# Mutating an antibody Fv against an ArsR family regulator

A lysine projects from a helix of the target, an ArsR family transcriptional regulator from Bacillota, into a cluster of the antibody's VL side chains. Every structure and binding effect described here is predicted by computation, not measured.

Target: MKMTKEYQEAMRKKAELLKAIAHPVRLCLTRKLYENGKCNVTYFTDCLETSQSNISQHLAKMRDLGVVDCEKEGQTVYYFIKDDSIKHIMSVLFDEKKER

Starting Fv: VH: EVQLQESGPSLVKPSQTLSLTCSVTGDSIKDVQWSWIRKFPGNKLEYMGYIMGGGTVHYHPSLKSRISITRDTSKNQYYLQLNSVTTEDTATYYCASWARGVWGAGTTVTVSS VL: DIVLTQSPATLSVTPGDSVSLSCRASQSISSDLHWYQQKSHESPRLLIKYASIRLSGIPSRFSGSGSGTDFTLSINSVETEDFGMYFCQQTHSHSWTFGGGTKLEIK

Predicted structure:
Amino acid sequence: MKMTKEYQEAMRKKAELLKAIAHPVRLCLTRKLYENGKCNVTYFTDCLETSQSNISQHLAKMRDLGVVDCEKEGQTVYYFIKDDSIKHIMSVLFDEKKER
Amino acid sequence: EVQLQESGPSLVKPSQTLSLTCSVTGDSIKDVQWSWIRKFPGNKLEYMGYIMGGGTVHYHPSLKSRISITRDTSKNQYYLQLNSVTTEDTATYYCASWARGVWGAGTTVTVSS
Amino acid sequence: DIVLTQSPATLSVTPGDSVSLSCRASQSISSDLHWYQQKSHESPRLLIKYASIRLSGIPSRFSGSGSGTDFTLSINSVETEDFGMYFCQQTHSHSWTFGGGTKLEIK
Repeated sequence: MKMTKEYQEAMRKKAELLKAIAHPVRLCLTRKLYENGKCNVTYFTDCLETSQSNISQHLAKMRDLGVVDCEKEGQTVYYFIKDDSIKHIMSVLFDEKKER
Repeated sequence: EVQLQESGPSLVKPSQTLSLTCSVTGDSIKDVQWSWIRKFPGNKLEYMGYIMGGGTVHYHPSLKSRISITRDTSKNQYYLQLNSVTTEDTATYYCASWARGVWGAGTTVTVSS
Repeated sequence: DIVLTQSPATLSVTPGDSVSLSCRASQSISSDLHWYQQKSHESPRLLIKYASIRLSGIPSRFSGSGSGTDFTLSINSVETEDFGMYFCQQTHSHSWTFGGGTKLEIK
């Protein structure tokens, strides 16, 4: 009865979560947050060599999809990973520190 | 591999400024957060503060009036200054990076007249 | 500040026992809780990050669990090299803090 509908919704939500990080820039941003905790926008522009506008658009998309959130401290906005399963995915992908 | 090494005096007189250097090899201090932590006699740890890859610093509120964390990216070093020390500042001081999961060996600083 | 309260302060066990160490946060910190081991005359070693993620090289007998305010580090079948201090640490706020520690000692 309801298990098929609930199952389909769960699959949809998890798929959207994966799509939110399935982009080179967004994956890099997510990794930086995983490794550093909360980060401000200035940190991302210094490290990723991409425009602040582009980074802000990607962060906004990840926030809308529930991967990250932000908080304001003084005049600075800090981002962090909101979803715990994303933290585990980052561990699987990056914690084994073998350079290619 | 990432390695951190603390350097500085082992003895500081009360009311003076404690100054320590952390030398980092195997990584750039511009990439992640870098921290100062101390362990008091009695096994209590205190996170003193950290400097972000972009240069922003965060200090423990109890130390904010007398602590300074700075860096020199050309030397790949970051620094601790703790003003107006007392005997209660006697501790083992560590540089560390939570992001990298690494700690220096620590340096014991005694504050005594 | 977010206060982390570790209990018990001291835990006396025989090698082979399984134990659980508690860390309780004064407010919800989601999963932003990390576990360290410090043996005598050594620097602390990060064991677990984000409550449950075991770092590479950490023995599988160590595991972490919890979310929100209540967190547990479990050691299944304690070995002689496990004796020492264990600390929890949070990164939920910019004022990172440690718990007071739990001493794991031989009975």

Numbering is sequential along each chain. Antibody residues are marked VH or VL, and unmarked residues belong to the target. Each candidate is built from and compared with the template, the best design so far.

## 1. VH D31G and VL S93R

VH D31 hydrogen-bonds through its backbone to Y43, while VL S93 has no steady contact. In the prediction, the pair appears to have no appreciable effect on binding, so the template stands. Glycine keeps the backbone bond, which needs no side chain. VL R93 only grazes E73, and VL H94 loses its hydrogen bond to that glutamate.

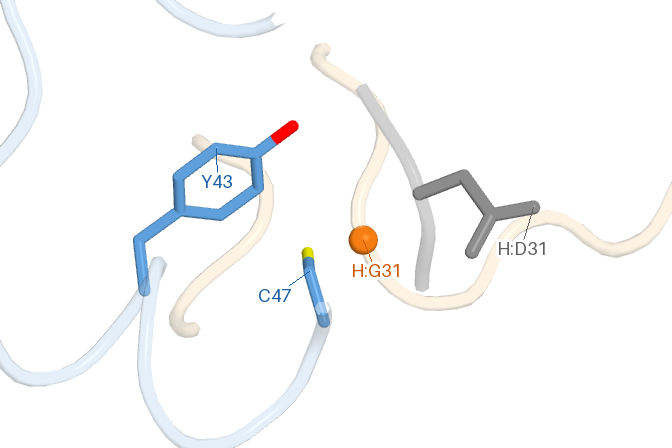
VH D31G is shown with the old side chain in gray, the new in orange, and target Y43 and C47 in blue. Here and below, any dashes link polar atoms that lie close in one sampled model; only those that persist from model to model count as bonds in the text.

## 2. VL S30D and VL S93R

Neither serine touches the target consistently. The predicted verdict on this variant is inconsequential, and it is not kept. VL D30 remains uninvolved, while VL R93 forms a salt bridge with E71. Losses elsewhere, including the hydrogen bonds from VL S31 to D84 and K87, may offset that gain.

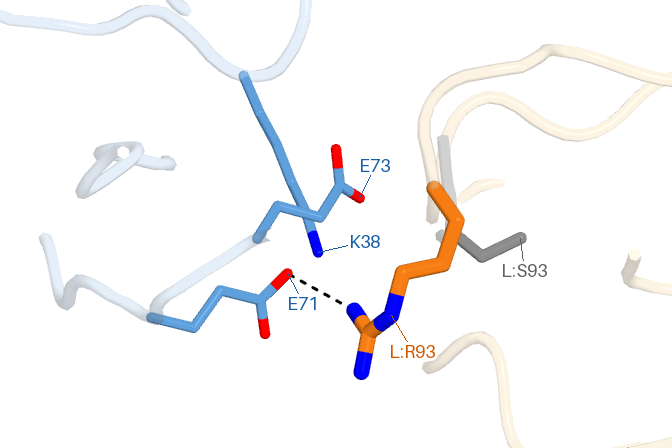
VL S93R is shown with target K38, E71 and E73.

## 3. VL Y50R

VL Y50 lies against Y34 and K87 and hydrogen-bonds to the Y34 backbone. With arginine, predicted binding weakens sharply. No reliable pose emerges, but losing the ring and placing a positive charge near K87 are plausible causes.

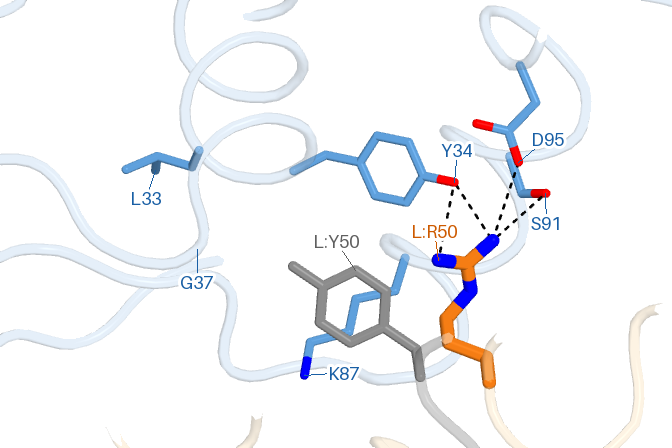
VL Y50R is shown with target residues including Y34 and K87.

## 4. VL Y50L

Leucine now replaces the same tyrosine beside Y34 and K87. The mutation appears to impair modelled binding. Leucine still touches both residues but cannot make the hydrogen bond, and VH W98 loses contact with N36. Hydrophobic packing alone seems an incomplete substitute for tyrosine.

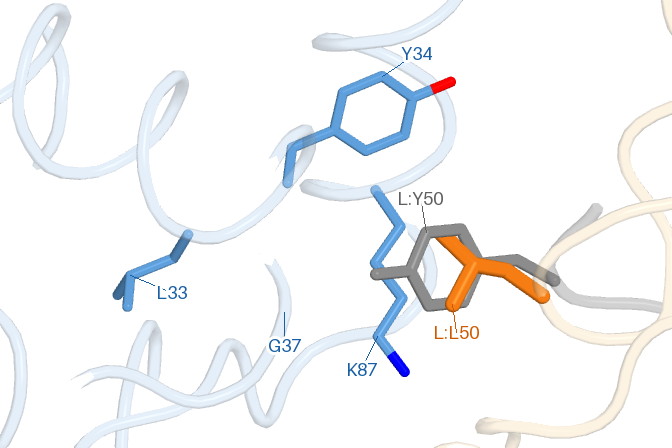
VL Y50L is shown with target L33, Y34, G37 and K87.

## 5. VL K49R and VL I53R

Framework residue VL K49 brushes Y34, and VL I53 rests on K87, H88 and S91. The computed verdict is strongly detrimental. VL R49 gains a salt bridge with D95, but VL R53 no longer packs against K87. Repulsion from that lysine may contribute, although neither mutation is tested alone.

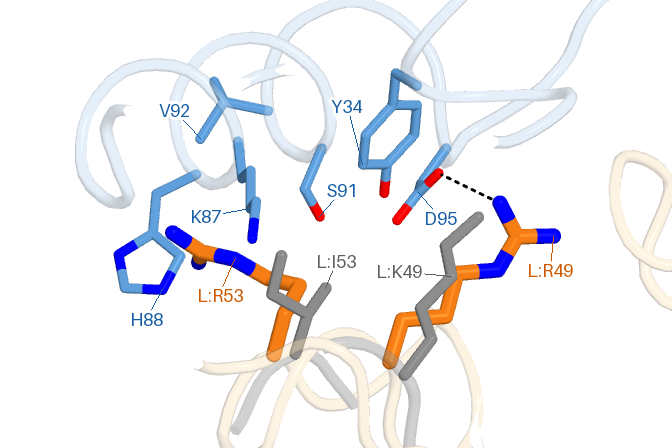
VL I53R and VL K49R are shown with target residues including Y34, K87, H88 and D95.

## 6. VH G54D

VH G54, in CDR-H2, lies just within reach of Y43 and D46. With aspartate, predicted binding improves, and this candidate becomes the template. The new residue packs against Y43, probably supplying contact surface that glycine lacks.

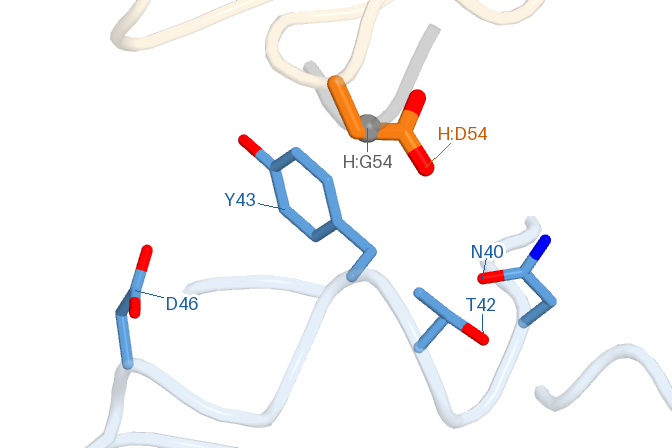
VH G54D is shown with target N40, T42, Y43 and D46.

## 7. VL H94E

VL H94, in CDR-L3, sits against K38 and Y78. Glutamate appears to impair binding in the model, and the template stands. It hydrogen-bonds to Y78 but brings a negative charge close to E73, a repulsion that likely outweighs the new bond.

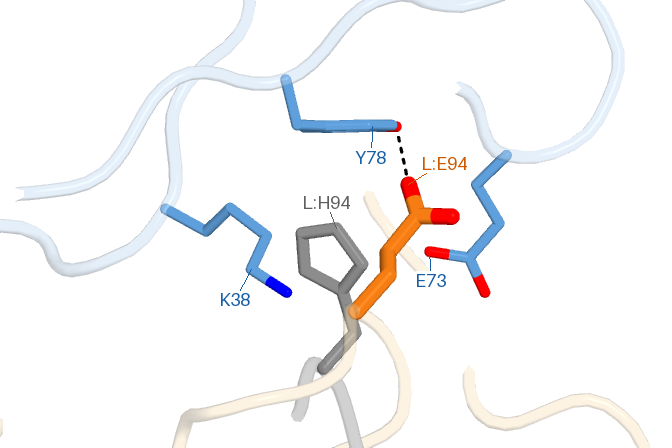
VL H94E is shown with target K38, E73 and Y78.

## 8. VL S31K and VL K49P

VL S31 hydrogen-bonds to D84 and K87, and VL K49 leans on Y34. The predicted verdict is severely detrimental. Without a dependable pose, the cause is uncertain: the new lysine could repel K87, or proline could distort the framework.

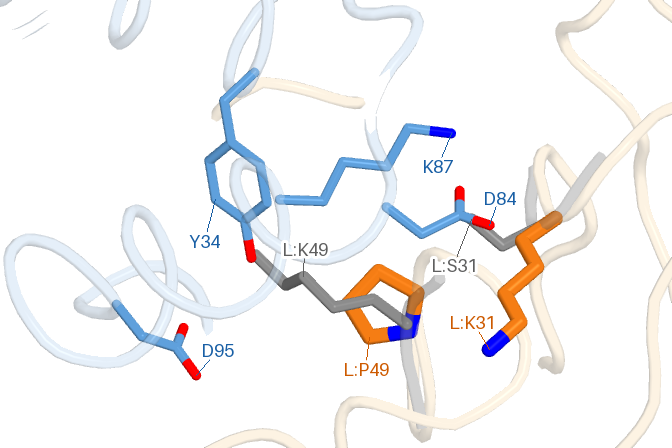
VL S31K and VL K49P are shown with target Y34, D84, K87 and D95.

## 9. VH V32W

VH V32, in CDR-H1, lightly touches N36 and Y43. With tryptophan, computed binding weakens greatly. The new residue packs against E35 and makes a backbone hydrogen bond to Y43. These gains do not explain the loss, though the bulky ring may strain the loop.

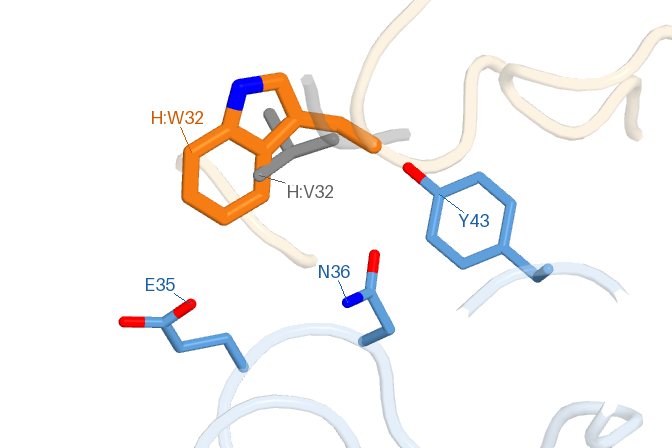
VH V32W is shown with target E35, N36 and Y43.

## 10. VH K30Q and VL W96Y

VH K30 makes no lasting contact, and VL W96 skims N36. Together the mutations appear to improve predicted binding, and both enter the template. Their own contacts are unchanged, but VH Q33 gains a hydrogen bond to the N36 backbone and VH W98 meets G37. The benefit may be indirect and cannot be assigned to either mutation.

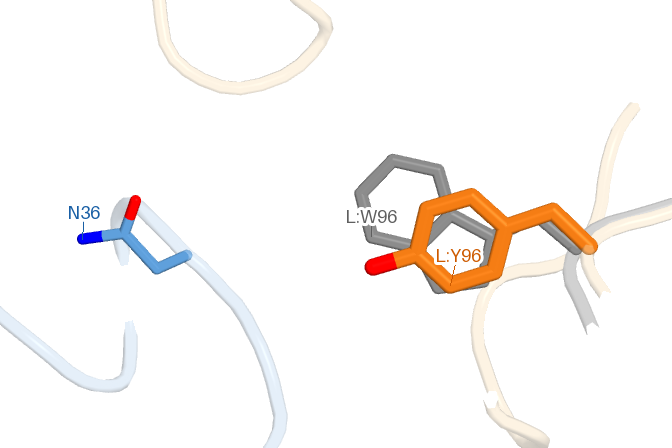
VL W96Y is shown with target N36.

## 11. VL S31G and VL Y50Q

VL S31 bonds to D84 and K87, while VL Y50 engages Y34 and K87. The modelled verdict is strongly detrimental, and the pair is discarded. Glycine makes no steady contact, glutamine holds K87 but releases Y34, and the pose shifts. The earlier substitutions suggest that losing the tyrosine accounts for at least part of the damage.

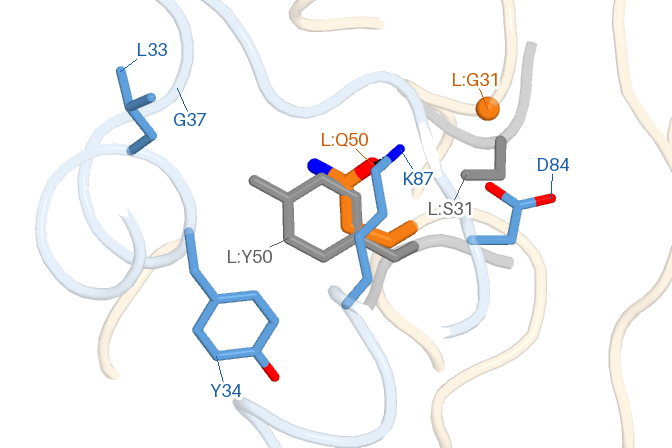
VL Y50Q and VL S31G are shown with target residues including Y34, D84 and K87.

## 12. VL S31Y and VL H94Y

VL S31 again starts bonded to D84 and K87, while VL H94 hydrogen-bonds to E73 and touches Y78. With both tyrosines, predicted binding weakens sharply. VL Y31 merely rests on D84, and VL Y94 packs more broadly, bonding to E71 instead. Added bulk or lost hydrogen bonds at either position could be responsible.

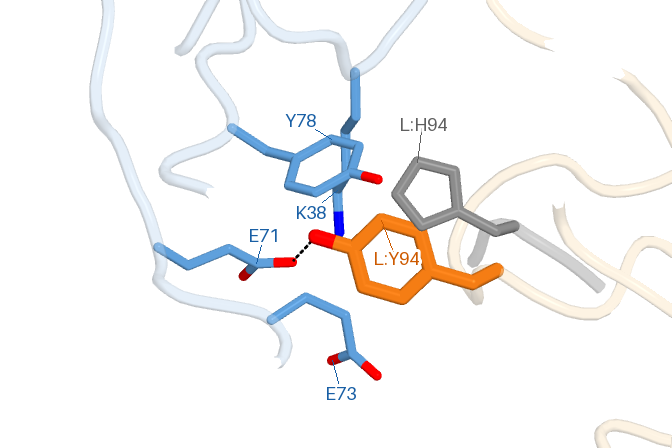
VL H94Y is shown with target K38, E71, E73 and Y78.

## 13. VL D32K

VL D32, in CDR-L1, forms a salt bridge with K87. Reversing its charge appears to impair computed binding. The lysine settles against F80, which probably cannot repay the lost ion pair.

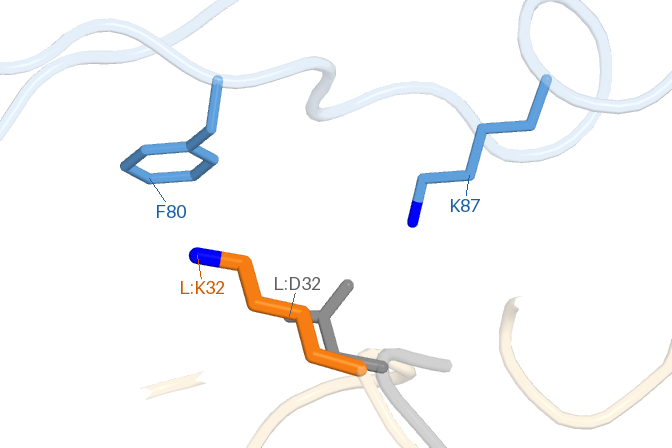
VL D32K is shown with target F80 and K87.

## 14. VH W34R

VH W34, in CDR-H1, has no stable contact with the target. The predicted verdict on arginine is beneficial, and the mutation joins the template. Arginine makes no steady contact either. Elsewhere, VH V32 meets E35, VH R100 nears the like-charged R31, and VH W98 loses its packing on E35, N36 and G37. These changes do not explain the improvement.

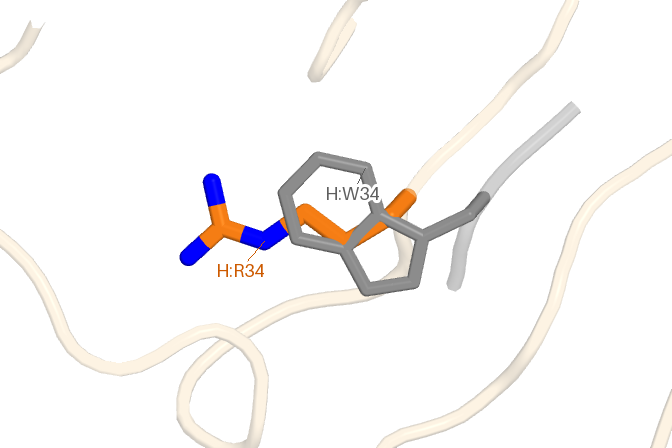
VH W34R is shown with no target residue close enough to draw.

## 15. VH M52N

VH M52, in CDR-H2, lies across N36 and Y43. With asparagine, predicted binding weakens, so methionine stays. The shorter, polar side chain keeps only the Y43 contact, and a new hydrogen bond from VH H58 to Y78 apparently fails to compensate.

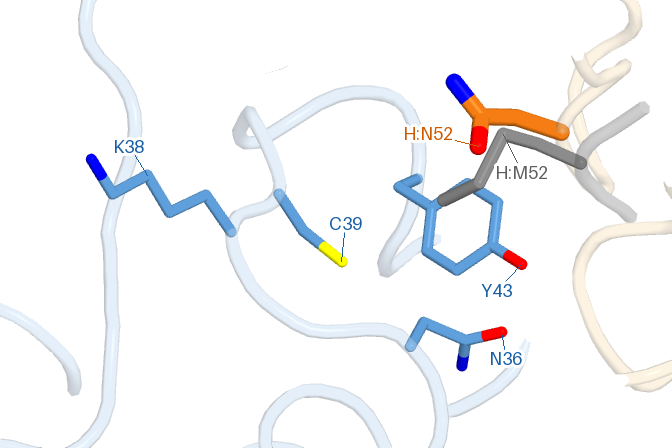
VH M52N is shown with target N36, K38, C39 and Y43.

## The final design and the target's preferences

Candidate 14 is the best design overall. It carries VH K30Q, VH W34R, VH G54D and VL W96Y, and is predicted to bind far better than the starting Fv, with a confidently modelled interface.

Final Fv: VH: EVQLQESGPSLVKPSQTLSLTCSVTGDSIQDVQRSWIRKFPGNKLEYMGYIMGDGTVHYHPSLKSRISITRDTSKNQYYLQLNSVTTEDTATYYCASWARGVWGAGTTVTVSS VL: DIVLTQSPATLSVTPGDSVSLSCRASQSISSDLHWYQQKSHESPRLLIKYASIRLSGIPSRFSGSGSGTDFTLSINSVETEDFGMYFCQQTHSHSYTFGGGTKLEIK

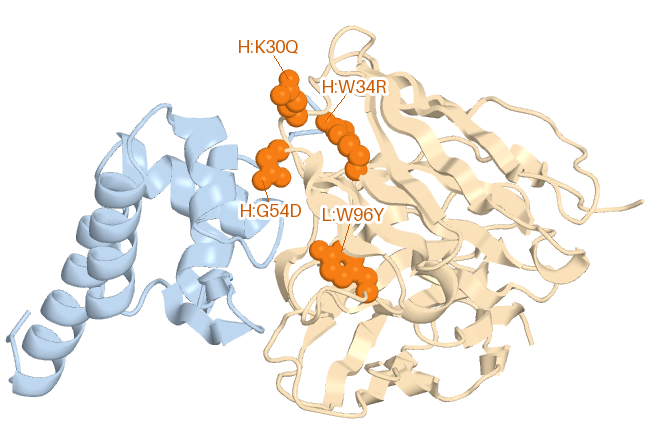
The final complex is shown with the target in pale blue, the Fv in pale orange, and side chains that differ from the start as orange spheres.

Around target K87, the predictions favor an acidic partner at VL 32 and a tyrosine at VL 50, which also packs against Y34 and bonds to its backbone. A small polar residue at VL 31 and a hydrophobic one at VL 53 seem suitable, although that evidence comes only from paired mutations.

Near Y43, they favor methionine at VH 52, which also reaches N36, and aspartate over glycine at VH 54. Histidine at VL 94 suits E73 and Y78. The bonds from VH Q33 to N36 and the salt bridge from VH R100 to E35 also support the modelled interface, but are not probed directly.

The predictions disfavor new positive charges near K87, negative charge beside E73, and tryptophan's bulk at VH 32. They also reward some changes at positions with little or no target contact, so added contacts alone are a poor guide to a better design.